# Editing a nanobody against LSm6

The target is U6 snRNA-associated Sm-like protein LSm6: MSLRKQTPSDFLKQIIGRPVVVKLNSGVDYRGVLACLDGYMNIALEQTEEYVNGQLKNKYGDAFIQGNNVLRLCLKKKTKKPTIF

The starting nanobody, numbered sequentially rather than by an antibody scheme: QVQLVESGGGVVQPGRSLRLSCAASGSVDGIVIMGWYRQAPGKQRELVASIEVGSGKTNYADSVKGRFTISRDNSKNTMYLQMNSLKPEDTAVYYCYAVEYRDDDEDEYSLYKYWGQGTQVTVSS

Structure prediction before any mutation:
Amino acid sequence: MSLRKQTPSDFLKQIIGRPVVVKLNSGVDYRGVLACLDGYMNIALEQTEEYVNGQLKNKYGDAFIQGNNVLRLCLKKKTKKPTIF
Amino acid sequence: QVQLVESGGGVVQPGRSLRLSCAASGSVDGIVIMGWYRQAPGKQRELVASIEVGSGKTNYADSVKGRFTISRDNSKNTMYLQMNSLKPEDTAVYYCYAVEYRDDDEDEYSLYKYWGQGTQVTVSS
Repeated sequence: MSLRKQTPSDFLKQIIGRPVVVKLNSGVDYRGVLACLDGYMNIALEQTEEYVNGQLKNKYGDAFIQGNNVLRLCLKKKTKKPTIF
Repeated sequence: QVQLVESGGGVVQPGRSLRLSCAASGSVDGIVIMGWYRQAPGKQRELVASIEVGSGKTNYADSVKGRFTISRDNSKNTMYLQMNSLKPEDTAVYYCYAVEYRDDDEDEYSLYKYWGQGTQVTVSS
């Protein structure tokens, strides 16, 4: 159990530049690097990949996702697990 | 899980004011952003105003700047939209929304977006 917990305001500032998954109300997922997030939950992504049913369907460079279409945004917690080759 | 309930909508004449309220309940401690969208008949929902809970930073659509003010009462988990100098173009269903930060998953942090049921605002002579 982590004894250190991010405050909600601290989280918003720290996630720019991190890889995220944006899940839309439609069921489509976009994976990319978070470039911008505003108070309406509009999202700008870089290096964007579109997934449907767990399958990569398209690649885009920069993408803009309107906040009214967003169900949730996910960010993987950092771990120190070693890479095994 | 966050529930949002709007109130304060109604029918008013141009130039008058209304104050909308949005009461949040449920897992409210994680709310990081609250705000308003509106939707006129036959149009997509459009941005109106937002407020960041921690910082108090506000944003407004250009069409409402100087006329609408968003505010929040932290002790009641209630957000308000003061709408002054109302115009017929402001006629819409107004939806409250909230964004919740969650840190209860072993592998992920998440931002969830929730919507209220909407409250009708009609501005007509």

All structures and outcomes here are computed predictions, and none has been checked by experiment.

## CDR1 and the rim of the interface

The first design combines I33F, G54F and Y109E, which together appear highly beneficial to predicted binding. In CDR1, F33 keeps isoleucine's contacts with target L12 and G39 and extends to L37 and D38. In CDR2, glycine only grazed target S9, whereas F54 lies against P8 and S9. In CDR3, E109 gives up tyrosine's packing against target L75 but keeps the backbone hydrogen bond to it. Broader aromatic coverage may explain the gain, though no edit is tested alone. This design becomes the parent.

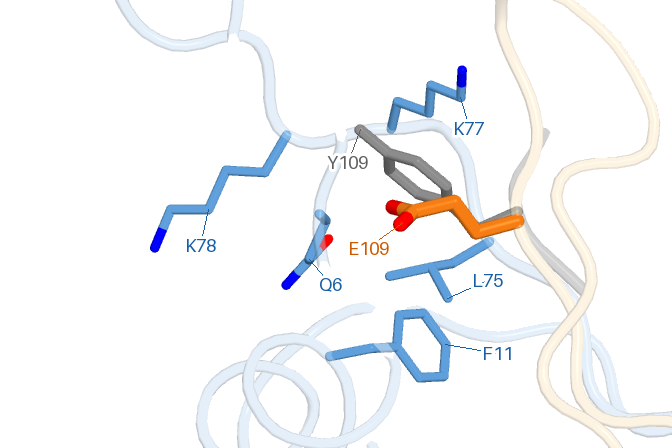
Y109E beside target F11, L75 and K77, with the old side chain gray, the new one orange and target residues blue. The close-ups each come from a single predicted structure, whose polar contacts are dashed; the discussion ignores those that don't recur across predictions.

Next come F33M, Y101M and D103S, which greatly weaken predicted affinity. M33 holds only target G39, losing L12, L37 and D38. In CDR3, M101 keeps target F11 but loses P8, and S103 cannot replace aspartate's salt bridge to target K77. Two rings and a charge pair disappear at once, so any of them could matter. The parent stays.

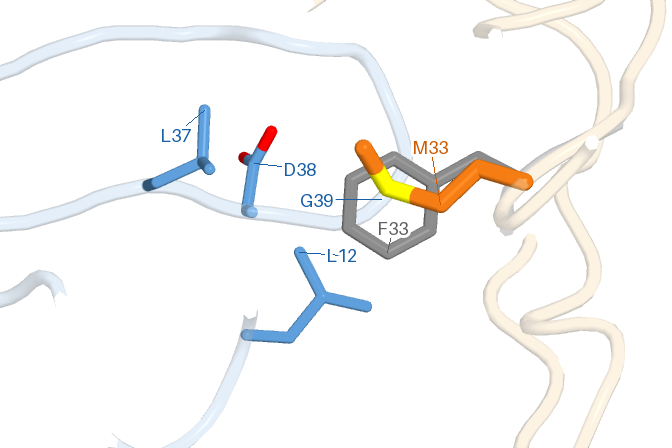
F33M with target L12, L37, D38 and G39.

## CDR3 along the target's strand

With E109A, S110A and K113R, modelled affinity roughly matches the parent's. A109 retains target F11 but loses K77 and the backbone bond to L75, while A110 adds target R72 to serine's contact with C74. R113 preserves lysine's hydrogen bonds to the backbone of target Y40 and G67, as another long, positive side chain might be expected to. Gains and losses may cancel, and the edits are not kept.

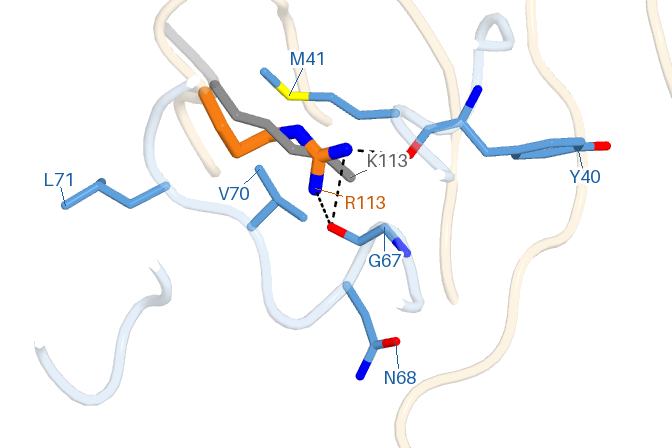
K113R among target Y40, M41, G67 and L71.

Relative to the parent, K113Y alone makes the predicted interaction weaker. Tyrosine keeps the backbone pairing with target L71, touches more of the surrounding surface and bonds to the backbone of target M41. However, lysine's hydrogen bonds to target Y40 and G67 are gone. Backbone carbonyls are good partners for a positively charged tip, and the extra packing apparently cannot compensate. K113 stays.

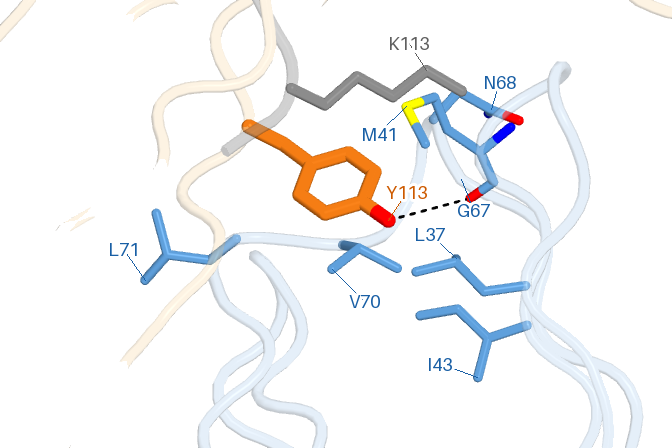
K113Y near target M41, G67, V70 and L71.

The single edit D105S is predicted to enhance affinity. In the parent, D105 only brushes target K77, while S105 makes a hydrogen bond to it through its own backbone. Nearby, binder S110 trades contact with target C74 for a hydrogen bond to R72. The benefit is probably indirect: removing one charge from a very acidic stretch may let the loop settle. S105 is carried forward.

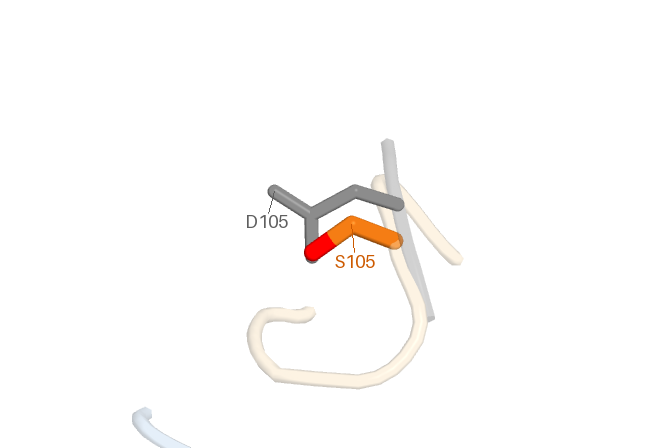
D105S, with no target residue close enough to be drawn.

## CDR1 and CDR2 at the target's helix

The combination G30N, F33I and F54G appears detrimental to computed binding. N30, in CDR1, only skims target P8, where glycine made no lasting contact. The other edits restore starting residues: I33 loses target L37 and D38, and G54 loses P8. This supports a role for at least one of the two rings, although N30 could also contribute. The parent is unchanged.

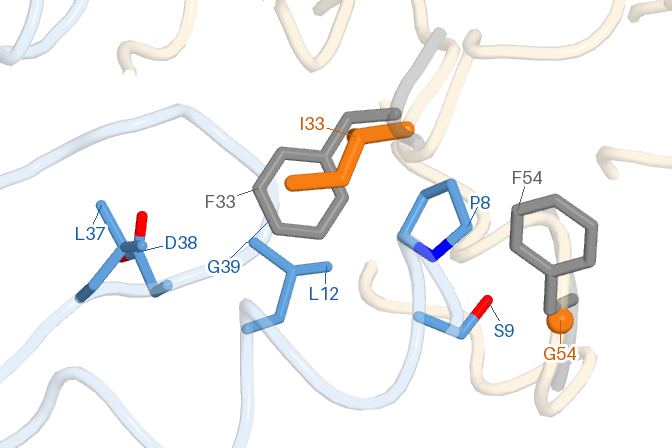
F33I and F54G with target P8, S9, L12, L37, D38 and G39.

Together, V32M, S50Q, F54K and N59Q improve predicted affinity. The longer M32 keeps target P8 and L12 and also reaches F11 and F85, a nonpolar cluster well suited to flexible methionine. In CDR2, Q50 adds a hydrogen bond to the backbone of target G39, and K54 exchanges ring contact with target P8 for a bond to the backbone of F85. Q59 largely lets go of target Y40, which asparagine both touched and bonded.

Around these edits, binder E52 engages target P8 and S9, and binder F33 shifts from target L37 and D38 toward P8. The credit cannot be divided, but position 54 evidently need not be aromatic in this setting. All four edits enter the parent.

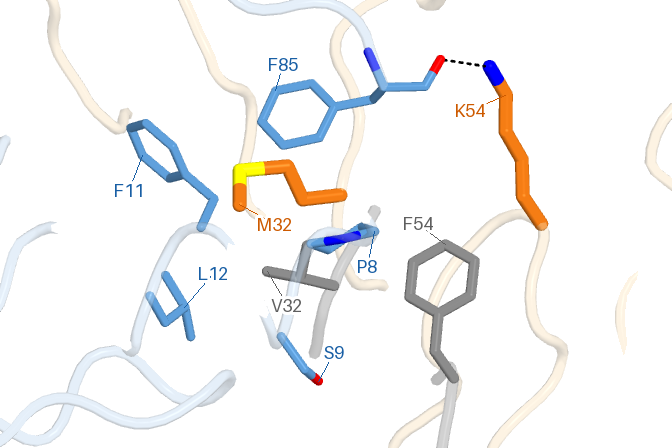
V32M and F54K with target P8, S9, F11, L12 and F85.

## The surface around target G39, Y40 and M41

With V99P, at the base of CDR3, modelled affinity falls far below the parent's. Both valine and proline touch target M41, so the local contact does not explain the drop. Proline restricts the backbone and lacks an amide hydrogen, which may disturb how the loop is supported. Consistent with a wider shift, binder M32 and K54 both lose target F85. V99 is retained.

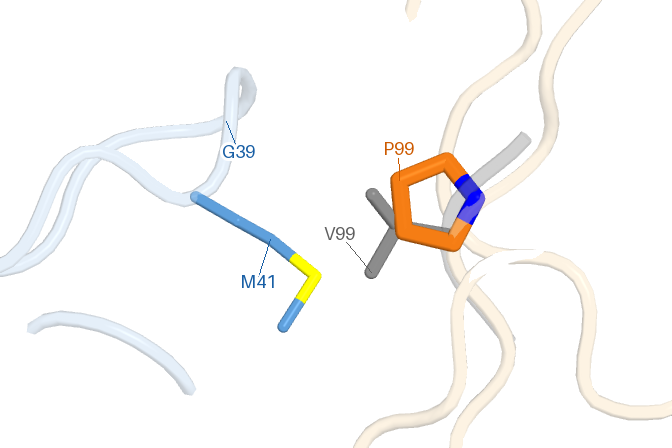
V99P beside target G39 and M41.

Relative to the parent, F33V, Q50Y and D104S make the computed interaction weaker. The small V33 reaches target G39 but no longer P8 or L12. Y50 still covers target G39 and Y40, without glutamine's hydrogen bond to the G39 backbone. In CDR3, S104 loses aspartate's salt bridge to target R72, although binder E108 picks one up. Lost packing and lost polar bonds are both plausible causes, and none of the edits is kept.

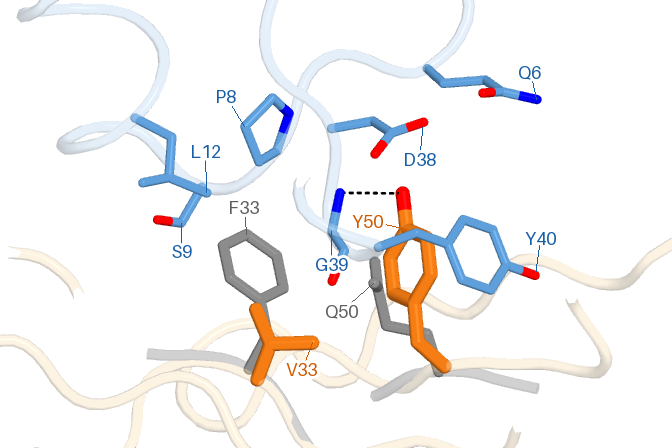
Q50Y and F33V with target P8, L12, G39 and Y40.

The set Q50L, E52R, Y97R and E108G is predicted to reduce affinity sharply. The model cannot place this binder reliably, so there are no new contacts to read. In the parent, Q50 bonds to target G39, E52 bonds to S9 and Y97 rests against Y40, while E108 is only loosely involved. Removing two acids and adding two arginines may also be unwelcome on a target face with several basic residues. The parent stands.

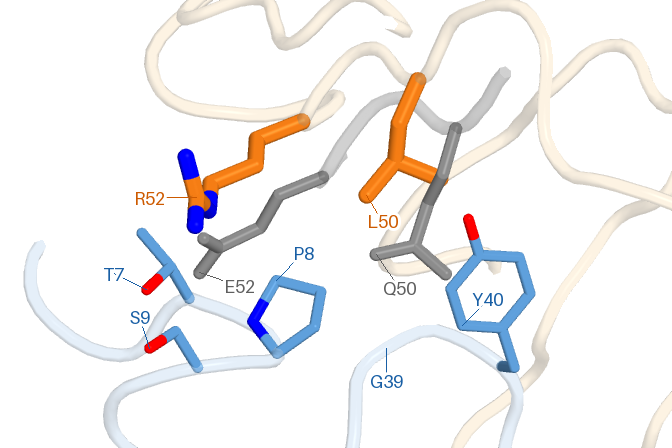
E52R and Q50L with target P8, S9, G39 and Y40.

## CDR3 between target F11 and R72

On its own, L111F appears detrimental to predicted binding. Leucine sits against target M41 and L73. Phenylalanine keeps both, along with the backbone bond to L73, and adds target F11, L12, I15 and L75. Yet binder M32 and K54 lose target F85, and binder Y101 loses T83. The bigger ring may fill this nonpolar patch at the cost of displacing the target's tail, so L111 stays.

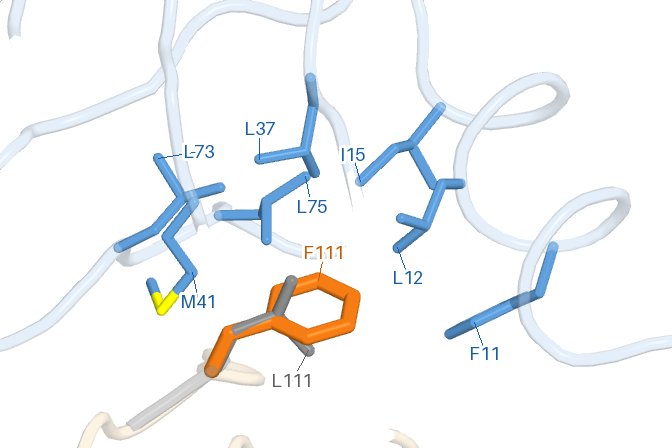
L111F among target F11, L12, I15, M41, L73 and L75.

The edits Q50S, E52L, Y101L and E106P greatly weaken expected affinity. S50 loses the hydrogen bond to target G39, and L52 gives up target P8 and the bonds to S9 that a nonpolar side chain cannot make. L101 keeps target F11 but not T83 or F85, which tyrosine reached. Position 106 is peripheral both before and after. The damage seems spread across CDR2 and CDR3, and the design is set aside.

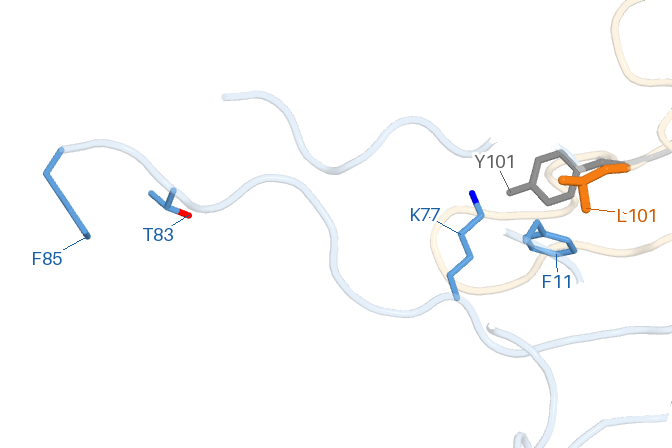
Y101L with target F11, K77, T83 and F85.

With S110W, modelled affinity decreases relative to the parent. Serine's hydrogen bond to target R72 gives way to a large ring lying across R72 and C74. Binder D104 also loses its salt bridge to R72, and neighboring binder E109 and L111 lose target F11 and M41, respectively. Since alanine was tolerated in an earlier combination, bulk seems a likelier problem than the missing hydroxyl. S110 remains.

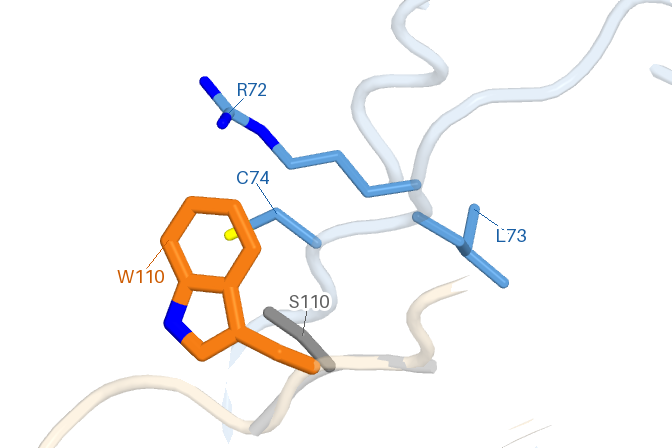
S110W beside target R72, L73 and C74.

## CDR3 and the target's C-terminal end

Relative to the parent, F33M, Y101K, D103L and E108T make the predicted interaction much weaker. No dependable binding arrangement emerges. The edits remove F33's ring from target P8 and L12, Y101's ring from F11 and F85, and D103's salt bridge to K77, while E108 had little contact to lose. Positions 33, 101 and 103 also changed in the second design, with a similar result, but their roles remain entangled. The parent is kept.

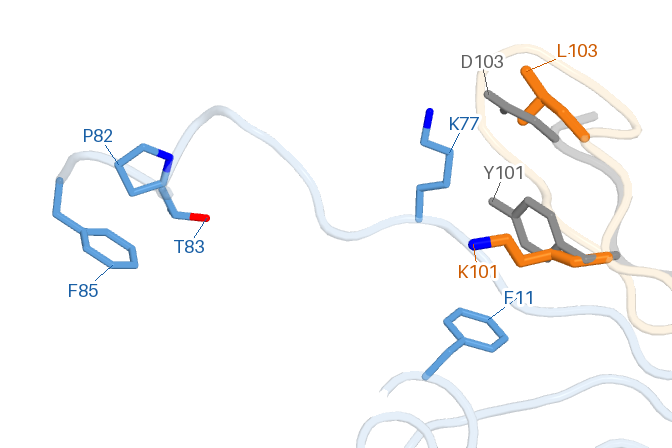
Y101K and D103L with target F11, K77, P82, T83 and F85.

The group F33L, E109S, S110V and K113Y is classed by the model as strongly affinity-reducing. Again the binder's placement is too uncertain to interpret. In the parent, F33 covers the target's helix, E109 forms a salt bridge with target R18, and S110 bonds to target R72. K113Y was already unfavorable alone and probably contributes, but the other edits may add to the loss. None is carried forward.

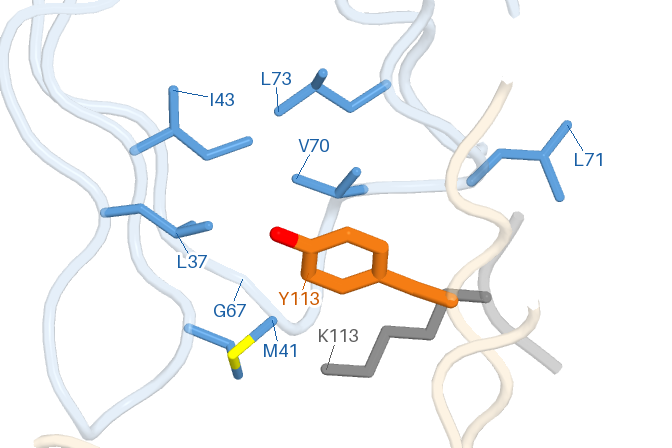
K113Y with target M41, G67, V70 and L71.

The trio Q59E, D103G and E106K appears highly detrimental to computed binding. E59 gains packing and a hydrogen bond with target Y40. G103, however, loses the salt bridge to target K77 and contact with P82. E106 lay loosely near target K77 and K80, and K106 makes no lasting contact. Making this loop more positive beside those lysines plausibly outweighs the gain at Y40, and the parent stays.

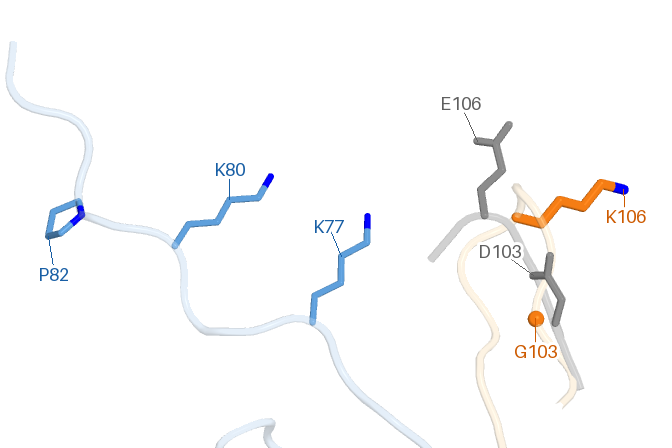
E106K and D103G near target K77, K80 and P82.

## What LSm6 wants from a binder

The best design is the seventh, carrying V32M, I33F, S50Q, G54K, N59Q, D105S and Y109E. It has a confidently modelled interface and is predicted to bind far better than the starting nanobody.

Its sequence is: QVQLVESGGGVVQPGRSLRLSCAASGSVDGIMFMGWYRQAPGKQRELVAQIEVKSGKTQYADSVKGRFTISRDNSKNTMYLQMNSLKPEDTAVYYCYAVEYRDDSEDEESLYKYWGQGTQVTVSS

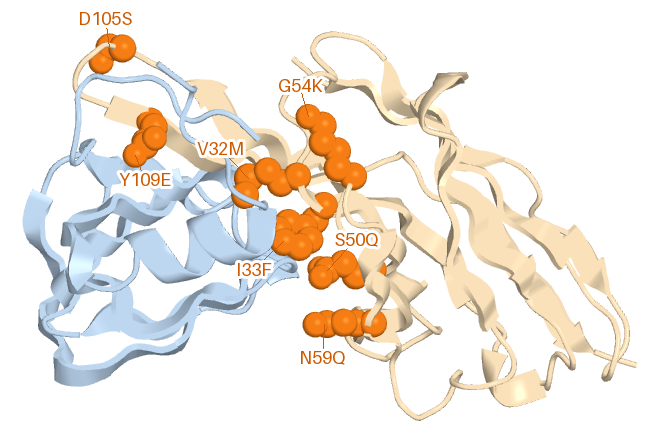
The final complex, with the target pale blue, the binder pale orange and side chains that differ from the start as orange spheres.

The predictions favor a CDR3 that pairs its backbone with target L71, L73 and L75 through binder positions 113, 111 and 109. Single edits give the clearest guidance here: valine over proline at 99, a small residue over tryptophan at 110, leucine over phenylalanine at 111, and lysine over tyrosine at 113, where arginine also seems tolerated.

Evidence from combined edits is less certain. It favors methionine at 32 and aromatic rings at 33 and 101, covering target P8, F11, L12 and F85. It also favors polar Q50, E52 and K54, which bond to target G39, S9 and F85. Binder Y37 and L47, never edited, sit against target Y40.

Acids appear useful where they have partners: binder D103 with target K77, D104 with R72, D107 with K80 and E109 with R18. At 105, serine does better than aspartate. The predictions argue against stripping several of these interactions at once, making the acidic loop more positive, or adding bulk that gains local contacts while loosening those around it.